Stepwise redesign of a helical minibinder against a nematode nuclear receptor domain

The target is an NR LBD domain-containing protein from Strongyloidea, a group of parasitic roundworms; the sequence used may be one domain of a longer protein. Nuclear receptor ligand-binding domains are mostly helical, and many of them bind small greasy molecules. The binder is a 92-residue helical minibinder.

Target sequence: MTSEHVVNLLEKEYQAIQMFVSSMPHIDEISENDIPKLLSRTVFAIMAVRHCYRMAETELVFECGSRVPLTGLPPPFVAFFRRVVEKAPAFKTVVDWEPQSYCALQAMQFFSGNTDSNLLDLHSKAAADHVQSKIVNALKDHCSTAQPNKLARIVEQVGI

Starting binder sequence: SFKELLEELIDDDDDDDVLRGYLKNIIKTLKEIKKTSKNPKEFYSKAIDYLASLFEELVEENEDDDDDDDGEDEVFYLIFIAIRAVKELLSK

The predicted pose of the binder on its target:
């Protein structure tokens, strides 16, 4: 598999992430100017969740089913995805991987770009905090038992 | 579109955004590599080597992993945009 083909796979995944973000409930409460800012700070974290979900042993698995070992990645990406490969086994044992958890984790990554930043306008910041709170409560309800500890462990394992 | 993003980043507007400053310099360097390359394969190889060296250096400089607030995700975004720029320059 060529390096150029792997770049195409990553571009398709980025486009899928853009579509996911644009379809999230309450995303219209975020300013159009703030969405690209949040994406630029969170795209790798979202990709990490997606690849932890799909990963087969030590290979990245893309939505089309293509398997790419670390040695098949363009060199600039290797360090980033090596950490994903290293953390995925522990992460997989913690998350139940139902659709709600998968979607909630990606959404949590996206809105985590709001932390320690004053680049969002006041309305977008308040809306992002509100939506993130709703996502945390939904994930807590889904986990049912030790939600605060389980949720924190999930977030820690992805490397946020 | 990505082509519009590249044109906006290349604009000569003053911008205090550190990320945008890095992107402008990277795109400028990639264009110079293209000018001095014999063919598309040589350009791609030189561009990837340049980016690998640059981002290895940037990762080392941002090795302040003392809290949850790091620049690693922004470095990844820089790499991703830079490689897309390589593809765009190849298509010309």
């Amino acid at each position: 598999m060529t390096s150029e083909h792997v770049v195409n796979l990553l571009e398709k995944e980025y486009q899928a992430i853009q579509m996911f973000v644009s379809s999230m409930p309450h995303i219209d409460e975020i300013s159009e100017n703030d969405i690209p800012k949040l994406l630029s700070r969170t795209v790798f974290a979202i990709m990490a969740v997606r690849h932890c979900y799909r990963m087969a042993e030590t290979e990245l698995v893309f939505e089309c089913g293509s398997r790419v070992p670390l040695t098949g990645l363009p060199p600039p990406f290797v360090a980033f995805f090596r950490r994903v490969v290293e953390k995925a086994p522990a992460f997989k044992t913690v998350v139940d991987w139902e659709p709600q958890s998968y979607c909630a984790l990606q959404a949590m990554q996206f809105f985590s770009g709001n932390t320690d930043s004053n680049l969002l306008d006041l309305h977008s910041k308040a809306a992002a905090d509100h939506v993130q709170s709703k996502i945390v409560n939904a994930l807590k309800d889904h986990c049912s038992t030790a939600q605060p500890n389980k949720l924190a462990r999930i977030v820690e394992q992805v490397g946020i | 579109s990505f082509k519009e993003l590249l044109e906006e980043l290349i604009d000569d507007d003053d911008d205090d955004d550190v990320l945008r400053g890095y992107l402008k310099n990277i795109i400028k360097t990639l264009k110079e590599i293209k000018k001095t390359s014999k063919n598309p394969k040589e350009f791609y190889s030189k561009a990837i080597d340049y980016l690998a060296s640059l981002f290895e250096e940037l990762v080392e400089e941002n090795e302040d992993d003392d809290d949850d607030d790091d620049g690693e995700d922004e470095v990844f975004y820089l790499i991703f945009i830079a490689i897309r720029a390589v593809k765009e320059l190849l298509s010309k």

The site is a largely helical surface. One part runs along the target's first helix, from Ser3 through Val7 and Glu11 to Tyr14. Another holds Ser40, Arg41, Val43 and Phe44, and a third holds Pro75, Pro76, Phe77, Phe80 and Arg83. It is greasy in the middle, with charged residues around it. The starting binder meets it with its third and fourth helices. Every structure and every binding effect described here is a computer prediction, not a laboratory measurement. Each step is compared with the current lead, which at first is the starting design.

The first step makes three swaps in the binder: Tyr44 to Trp, Tyr77 to Phe and Lys87 to Tyr. Predicted binding is weaker, and the lead stays. In the lead, Tyr44 on helix 3 hydrogen-bonds to the target's Ser3, while on helix 4 Tyr77 packs against Ser40 and Val43 and Lys87 forms a salt bridge with Glu11. The variant has no reliable predicted pose, so its new contacts can't be read. Losing the positive charge opposite Glu11 may contribute.

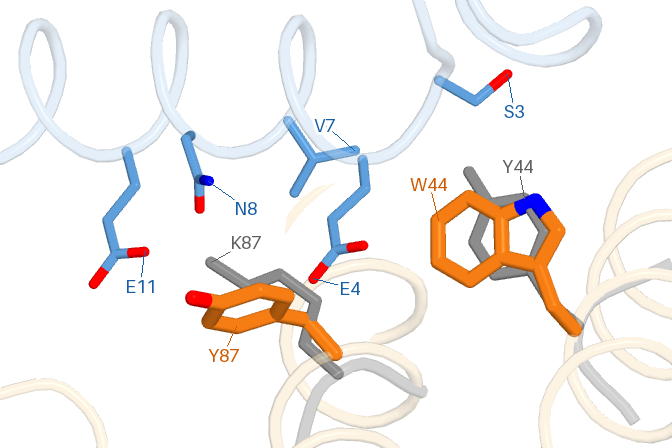
Close-up of binder swaps Lys87 to Tyr and Tyr44 to Trp, with old side chains gray, new ones orange, and target residues Ser3, Glu4, Val7, Asn8 and Glu11 blue. Dashes in these pictures mark polar contacts in a single prediction; some don't hold up in repeat predictions, and the text doesn't count them.

Step 2 swaps Leu5 to Gln, Tyr44 to Trp and Phe55 to Val. Computed binding goes up by a large margin, and all three swaps carry forward. Trp44 now packs on the target's Ser3 and Glu4, where the tyrosine reached only Ser3. Val55, also on helix 3, settles against Pro76, which the phenylalanine hardly met. Position 5, on helix 1, has no lasting contact before or after. The broader greasy contact from helix 3 probably helps, though the three effects can't be separated.

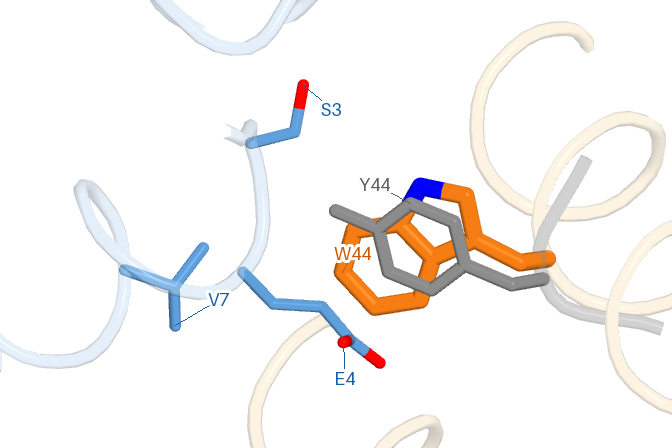
Close-up of binder swap Tyr44 to Trp, with target residues Ser3, Glu4 and Val7.

Step 3 swaps Ser53 to Asp, Leu54 to Val, Glu74 to Leu and Tyr77 to Phe. The combination is predicted to be neutral, so the lead is kept. Positions 53 and 54 on helix 3 don't touch the target in either version. On helix 4, Leu74 still lies against Arg41 and adds Ser40, and Phe77 keeps the tyrosine's neighbors, Tyr14, Ser40 and Val43, while adding Phe44. With the main contacts preserved, little change is a reasonable result.

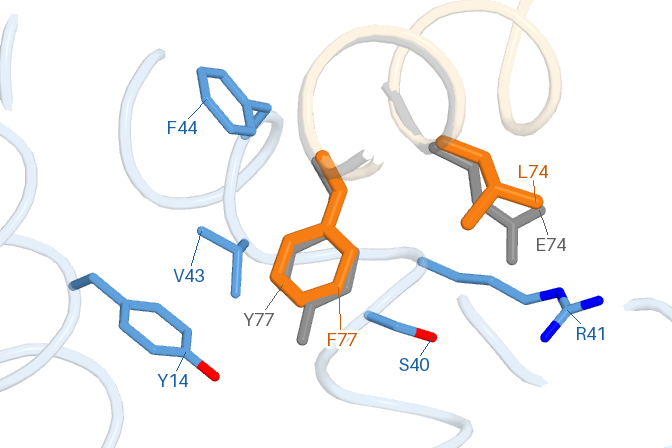
Close-up of binder swaps Tyr77 to Phe and Glu74 to Leu, with target residues Tyr14, Ser40, Arg41, Val43 and Phe44.

Step 4 brings Ile48 to Val, Ala52 to Phe and Phe80 to Ile. The modelled interaction gets much weaker, and the lead is unchanged. In that lead, Ile48 and Ala52 on helix 3 both rest on Pro75 and Pro76, while Phe80 on helix 4 sits among the target's Leu10, Glu11, Tyr14, Phe44 and Phe77. The model finds no dependable placement for the variant. One likely factor is the loss of an aromatic ring from a partly aromatic pocket; a bulky Phe52 against the prolines is another.

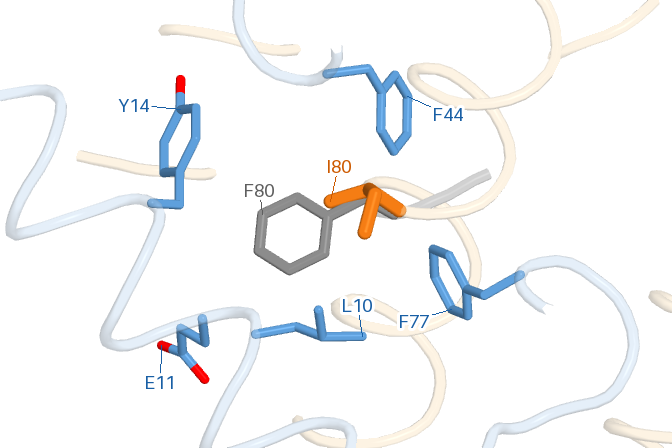
Close-up of binder swap Phe80 to Ile, with target residues Leu10, Glu11, Tyr14, Phe44 and Phe77.

Step 5 swaps Trp44 to Tyr, Leu51 to Glu and Asp73 to Tyr. This is predicted to be strongly deleterious, and the lead stands. Tyr44 and Glu51 both lose their hold on the target, which had been Ser3 and Glu4 for the tryptophan and Pro76 for the leucine. Tyr73, on helix 4, keeps Phe44 and Ala45 and gains the target's Phe80, but the binder shifts and Ala52 comes away from both prolines. A charged glutamate is a poor match for a greasy proline, which may be part of the cause.

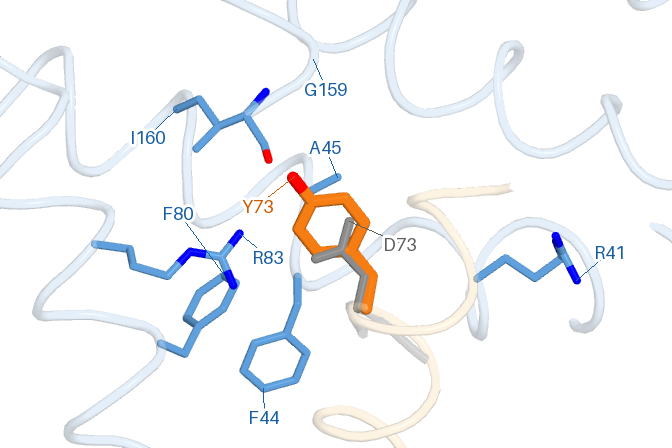
Close-up of binder swap Asp73 to Tyr, with target residues Arg41, Phe44, Ala45, Phe80, Arg83, Gly159 and Ile160.

Step 6 swaps Ile48 to Met, Asp73 to Asn and Arg84 to Leu. Together they are expected to enhance affinity, and they become part of the lead. Met48 keeps both prolines, Asn73 keeps Phe44 but not Ala45, and Leu84, on helix 4, still packs on Glu11 though the arginine's salt bridge is gone. Elsewhere, Trp44 hydrogen-bonds to Ser3, Asp70 pairs with Arg41, and Glu74 hydrogen-bonds to Ser40. These new polar contacts may outweigh the lost one, but no single swap can be credited.

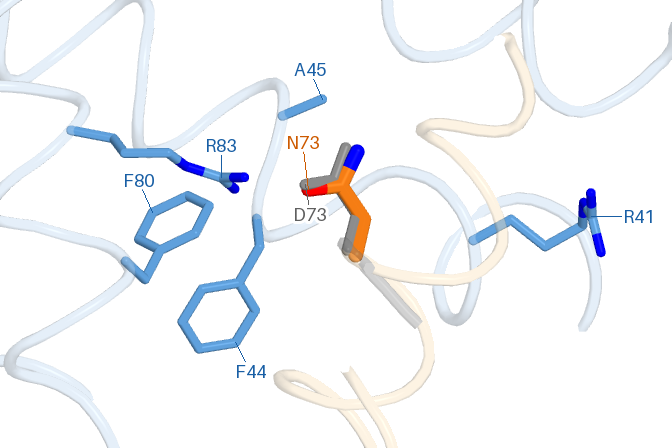
Close-up of binder swap Asp73 to Asn, with target residues Arg41, Phe44, Ala45, Phe80 and Arg83.

Step 7 swaps Phe2 to Tyr, Glu74 to Leu, Ile83 to Ser and Glu88 to Arg. Predicted binding is stronger again, and this four-swap variant takes over as the lead. Tyr2, on helix 1, now packs on Glu11 and Tyr14, where the phenylalanine had no steady contact. Leu74 keeps Ser40 but gives up its bond to Arg41, Ser83 keeps Val7 and Phe77 but leaves Pro76, and position 88 stays free of the target. The added contact from helix 1 is a plausible contributor; the contacts don't show why the smaller, polar Ser83 is tolerated.

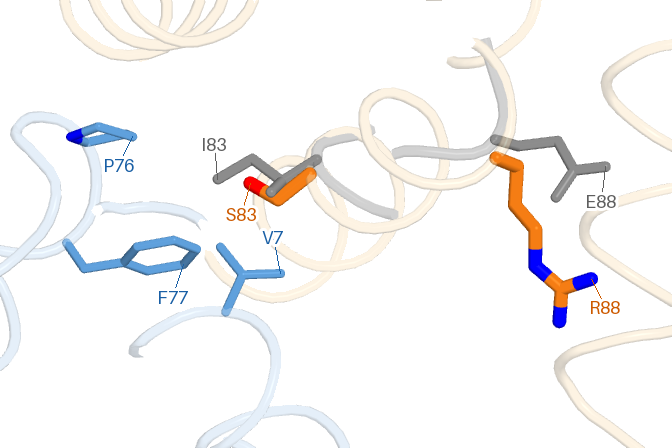
Close-up of binder swaps Ile83 to Ser and Glu88 to Arg, with target residues Val7, Pro76 and Phe77.

Step 8 swaps Asp70 to Ala, Phe80 to Leu and Lys87 to Tyr. Computed binding goes down sharply, so the lead is retained. There, Asp70 hydrogen-bonds to Thr115, Phe80 fills its pocket, and Lys87 reaches both Asn8 and Glu11. No trustworthy pose emerges for the variant. Alanine and tyrosine can't replace the two lost charges, which may matter here.

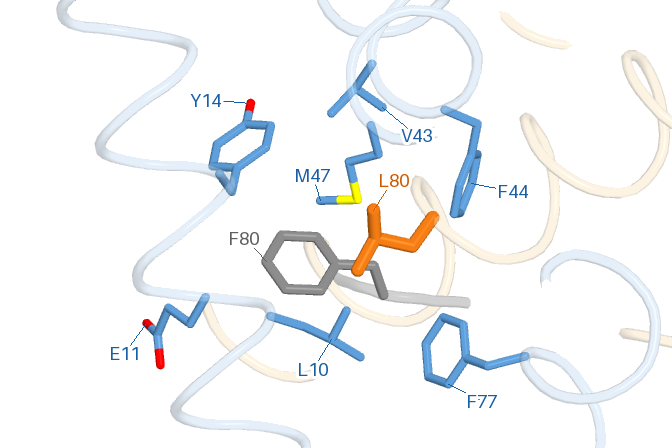
Close-up of binder swap Phe80 to Leu, with target residues Leu10, Glu11, Tyr14, Val43, Phe44, Met47 and Phe77.

Step 9 swaps Lys3 to Arg, Met48 to Glu, Ala52 to Asp and Phe80 to Val. The set is expected to reduce affinity greatly, and the lead remains. Lys3 has no steady contact to lose, but Met48 packs on Ser3 and the run of prolines from 74 to 76, and Ala52 on the last two of them. The variant's pose is too uncertain to compare. Two acids facing a greasy proline patch are a likely problem.

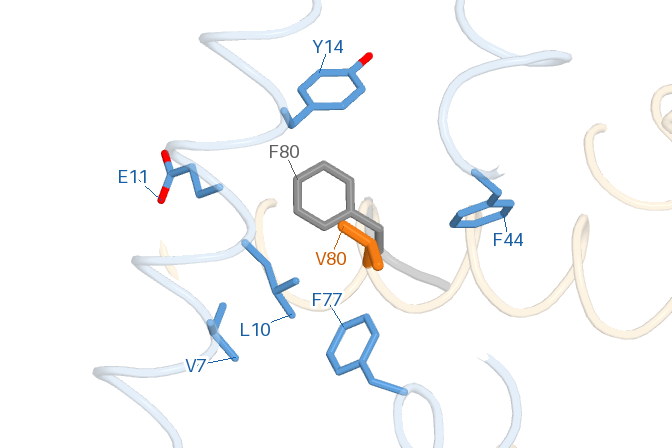
Close-up of binder swap Phe80 to Val, with target residues Val7, Leu10, Glu11, Tyr14, Phe44 and Phe77.

Step 10 swaps Trp44 to Glu, Asn73 to Tyr and Ser83 to Leu. The modelled interaction becomes far weaker, and nothing is carried forward. Glu44 only grazes Ser3, whereas Trp44 packs on Ser3, Glu4 and Val7. Tyr73 gains firm packing on Phe44, Ala45 and the target's Phe80, while Leu83 keeps Phe77 and loses Val7. The loss of tryptophan's large surface probably costs more than Tyr73 brings.

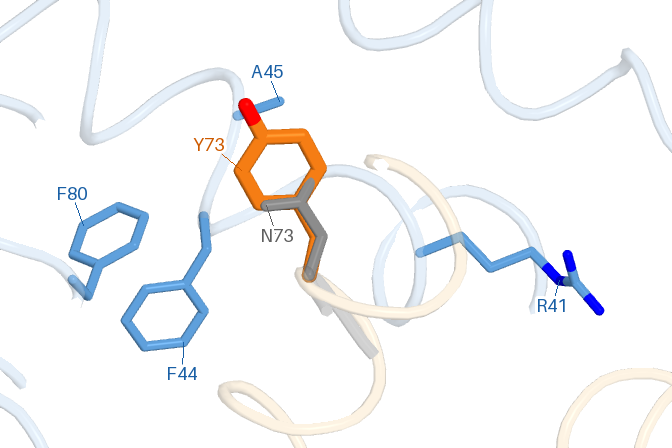
Close-up of binder swap Asn73 to Tyr, with target residues Arg41, Phe44, Ala45 and Phe80.

Step 11 swaps Glu72 to Arg, Asn73 to Ala and Phe80 to His. This is predicted to be highly deleterious, and the lead holds. Glu72, on helix 4, forms a salt bridge with the target's Arg83; Arg72 instead puts one positive charge near another. His80 keeps Tyr14 and Phe44 but loses Leu10, Glu11 and Phe77, and Ala73 has little contact. The binder also shifts. Charge repulsion at Arg83 is a plausible part of the loss.

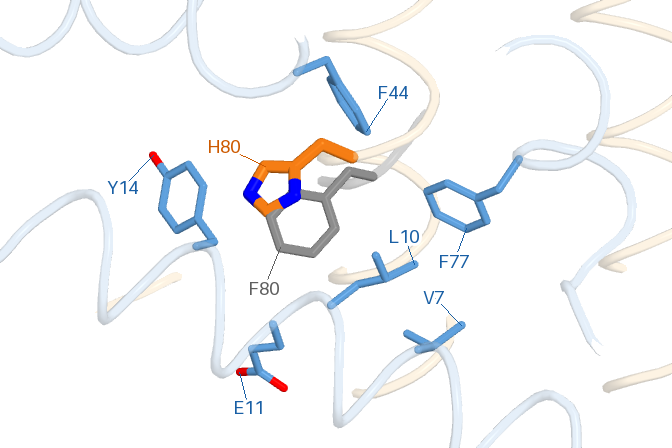
Close-up of binder swap Phe80 to His, with target residues Val7, Leu10, Glu11, Tyr14, Phe44 and Phe77.

Step 12 swaps Met48 to Glu, Asp69 to Glu, Asn73 to Lys and Phe76 to Ala. Predicted binding is much weaker, leaving the lead in place. Some contacts are gained: Glu69 pairs with the target's Lys87, and Lys73 hydrogen-bonds to the backbone of Ile160. Glu48, however, trades the proline packing for a hydrogen bond to Ser3, and Ala76 still touches the target's Phe44 and Phe80 but with a much smaller side chain. Lost greasy surface is the likeliest reason.

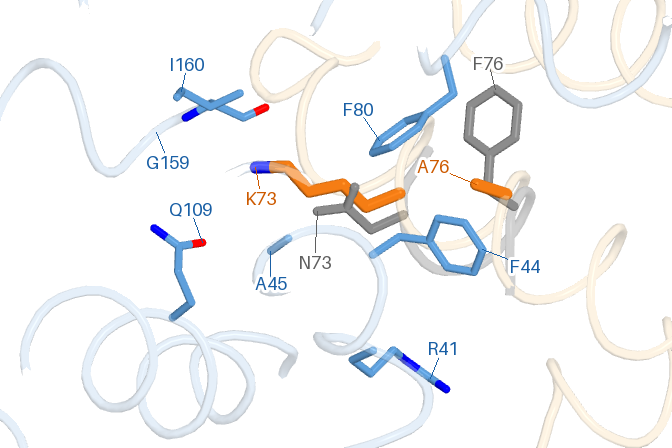
Close-up of binder swaps Asn73 to Lys and Phe76 to Ala, with target residues Arg41, Phe44, Ala45, Phe80, Gln109, Gly159 and Ile160.

Step 13 swaps Gln5 to Leu, Phe80 to Asp, Ser83 to Asp and Leu84 to Phe. Computed binding falls steeply, and the lead is untouched. Gln5 makes only slight contact with Pro36, but Phe80, Ser83 and Leu84 all pack on the target's first helix. The variant can't be placed with confidence. Asp80 would set a negative charge among greasy residues and near Glu11, a poor chemical match.

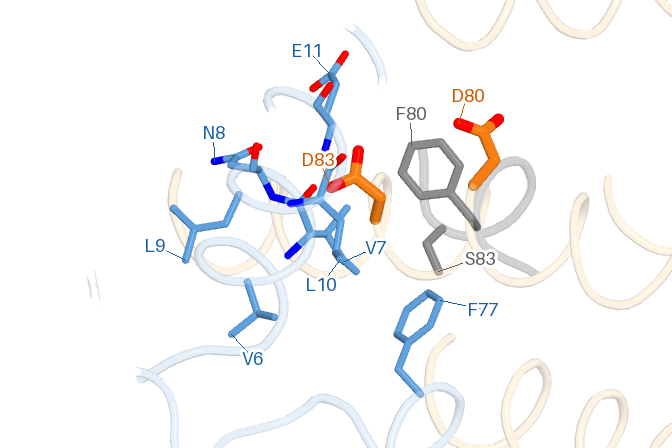
Close-up of binder swaps Phe80 to Asp and Ser83 to Asp, the variant laid onto the earlier design's pose, with target residues Val6, Val7, Asn8, Leu9, Leu10, Glu11 and Phe77.

Step 14 swaps Ala52 to Val, Tyr77 to Thr, Ile79 to Trp and Leu84 to Arg. Affinity is expected to drop severely, so the lead goes on unchanged. Tyr77 packs on Tyr14, Ser40 and Val43, and Ile79, also on helix 4, on Pro76 and Phe77. The predicted pose is again unreliable. Threonine is too small to cover what tyrosine covers, which may contribute alongside the bulk of Trp79.

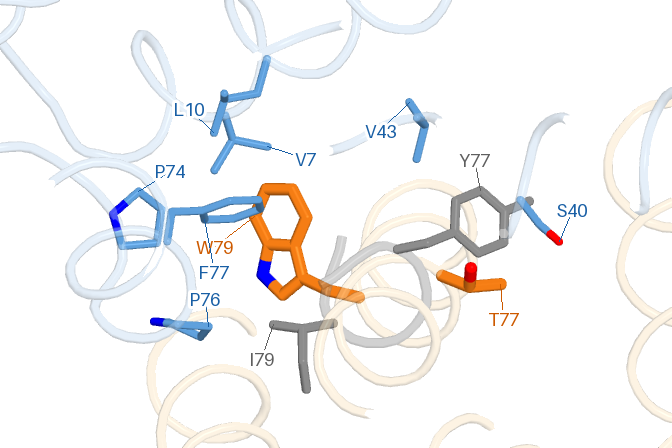
Close-up of binder swaps Tyr77 to Thr and Ile79 to Trp, with target residues Val7, Leu10, Ser40, Val43, Pro74, Pro76 and Phe77.

Step 15 swaps Tyr2 to Glu, Leu51 to Met, Glu72 to Arg and Phe80 to Gln. The result is predicted to be strongly deleterious, and the lead survives. The swaps touch Tyr2's packing on Glu11 and Tyr14, Leu51's on Pro76, the Glu72 salt bridge and the Phe80 pocket, yet no firm pose shows what replaces them. Glu2 near Glu11 and Arg72 near Arg83 would each pair like charges, a probable cost.

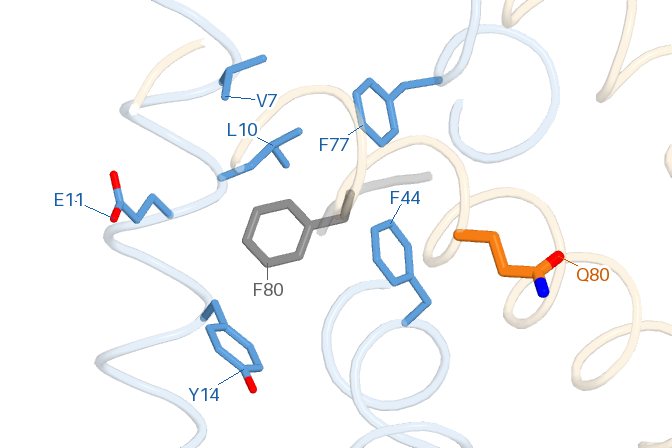
Close-up of binder swap Phe80 to Gln, the variant laid onto the earlier design's pose, with target residues Val7, Leu10, Glu11, Tyr14, Phe44 and Phe77.

Step 16 swaps Lys3 to Met, Phe76 to Tyr, Phe80 to Leu and Lys87 to Phe. The modelled interaction gets far weaker, and the lead is kept. Position 3 stays out of contact, and Tyr76 even adds Phe77 to its neighbors. Leu80, though, loses Leu10 and Glu11, and Phe87 packs on Glu4, Val7 and Asn8 without the salt bridge to Glu11. Arg88 picks up that salt bridge, but the binder shifts and Met48 leaves Ser3. Poorer filling of the Phe80 pocket is one likely cause.

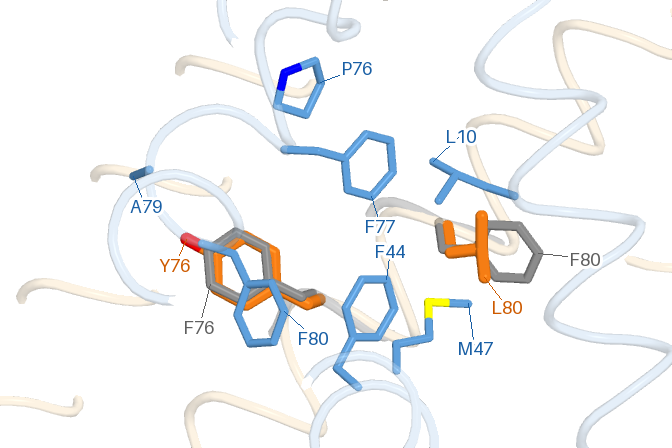
Close-up of binder swaps Phe80 to Leu and Phe76 to Tyr, with target residues Leu10, Phe44, Met47, Pro76, Phe77, Ala79 and Phe80.

Step 17 swaps Leu51 to Phe, Tyr77 to Ser and Lys87 to Phe. Predicted binding is much weaker, and the lead doesn't change. Phe51 hardly meets Pro76. Ser77 hydrogen-bonds to the target's backbone between Arg41 and Phe44 but abandons Tyr14, and Phe87 packs on Ser3, Glu4 and Val7 in place of its polar contacts. The binder sits in a different pose altogether, so the loss can't be pinned on one contact, though the missing Tyr77 ring may well play a part.

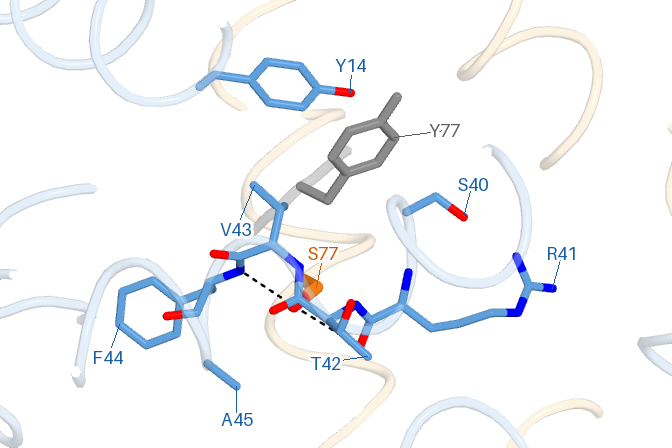
Close-up of binder swap Tyr77 to Ser, with target residues Tyr14, Ser40, Arg41, Thr42, Val43, Phe44 and Ala45.

The overall best is the step 7 design, computed to bind far more strongly than the starting one.

Final binder sequence: SYKEQLEELIDDDDDDDVLRGYLKNIIKTLKEIKKTSKNPKEFWSKAMDYLASLVEELVEENEDDDDDDDGENLVFYLIFIASLAVKRLLSK

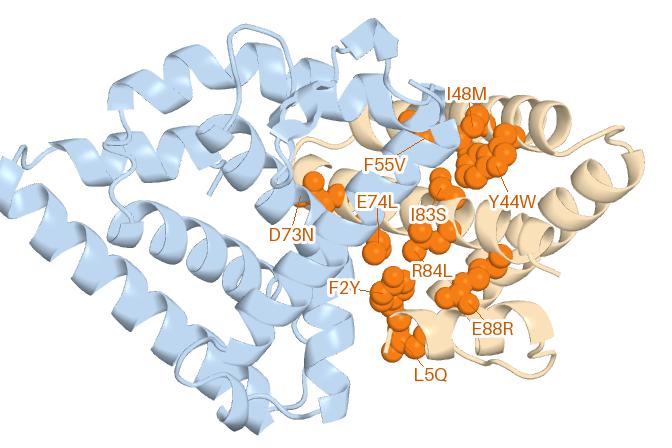
The whole final complex, with the target pale blue, the binder pale orange, and the side chains that differ from the start shown as orange spheres.

What the predictions favor is a greasy core with well-placed charges around it. No swap was tested alone, so each lesson carries some doubt. The most consistent one is Phe80, set among Leu10, Glu11, Tyr14, Phe44 and Phe77: every set replacing it, whether with Ile, Leu, Val, His, Asp or Gln, is predicted to be much worse. Next to it, Phe76 and Tyr77 should stay large and aromatic; Phe is tolerated at 77 in one set, while Thr and Ser appear only in poor ones. On helix 3, Trp at 44 suits the Ser3, Glu4 and Val7 surface. The prolines favor uncharged side chains: Met at 48, Leu at 51, a small Ala at 52 and Val at 55. Around this core, Lys87 should keep its positive charge for Glu11, Glu72 its negative charge for Arg83, and Asp70 its hydrogen bond to Thr115. Tyr2 is a useful addition from helix 1, and Leu at 74 and 84 and Ser at 83 all fit the best design. The things to avoid are acids against the prolines or in the Phe80 pocket, a positive charge beside Arg83, and bulk at position 52. New contacts at position 73 are no substitute, since the sets that gain them there still lose predicted affinity.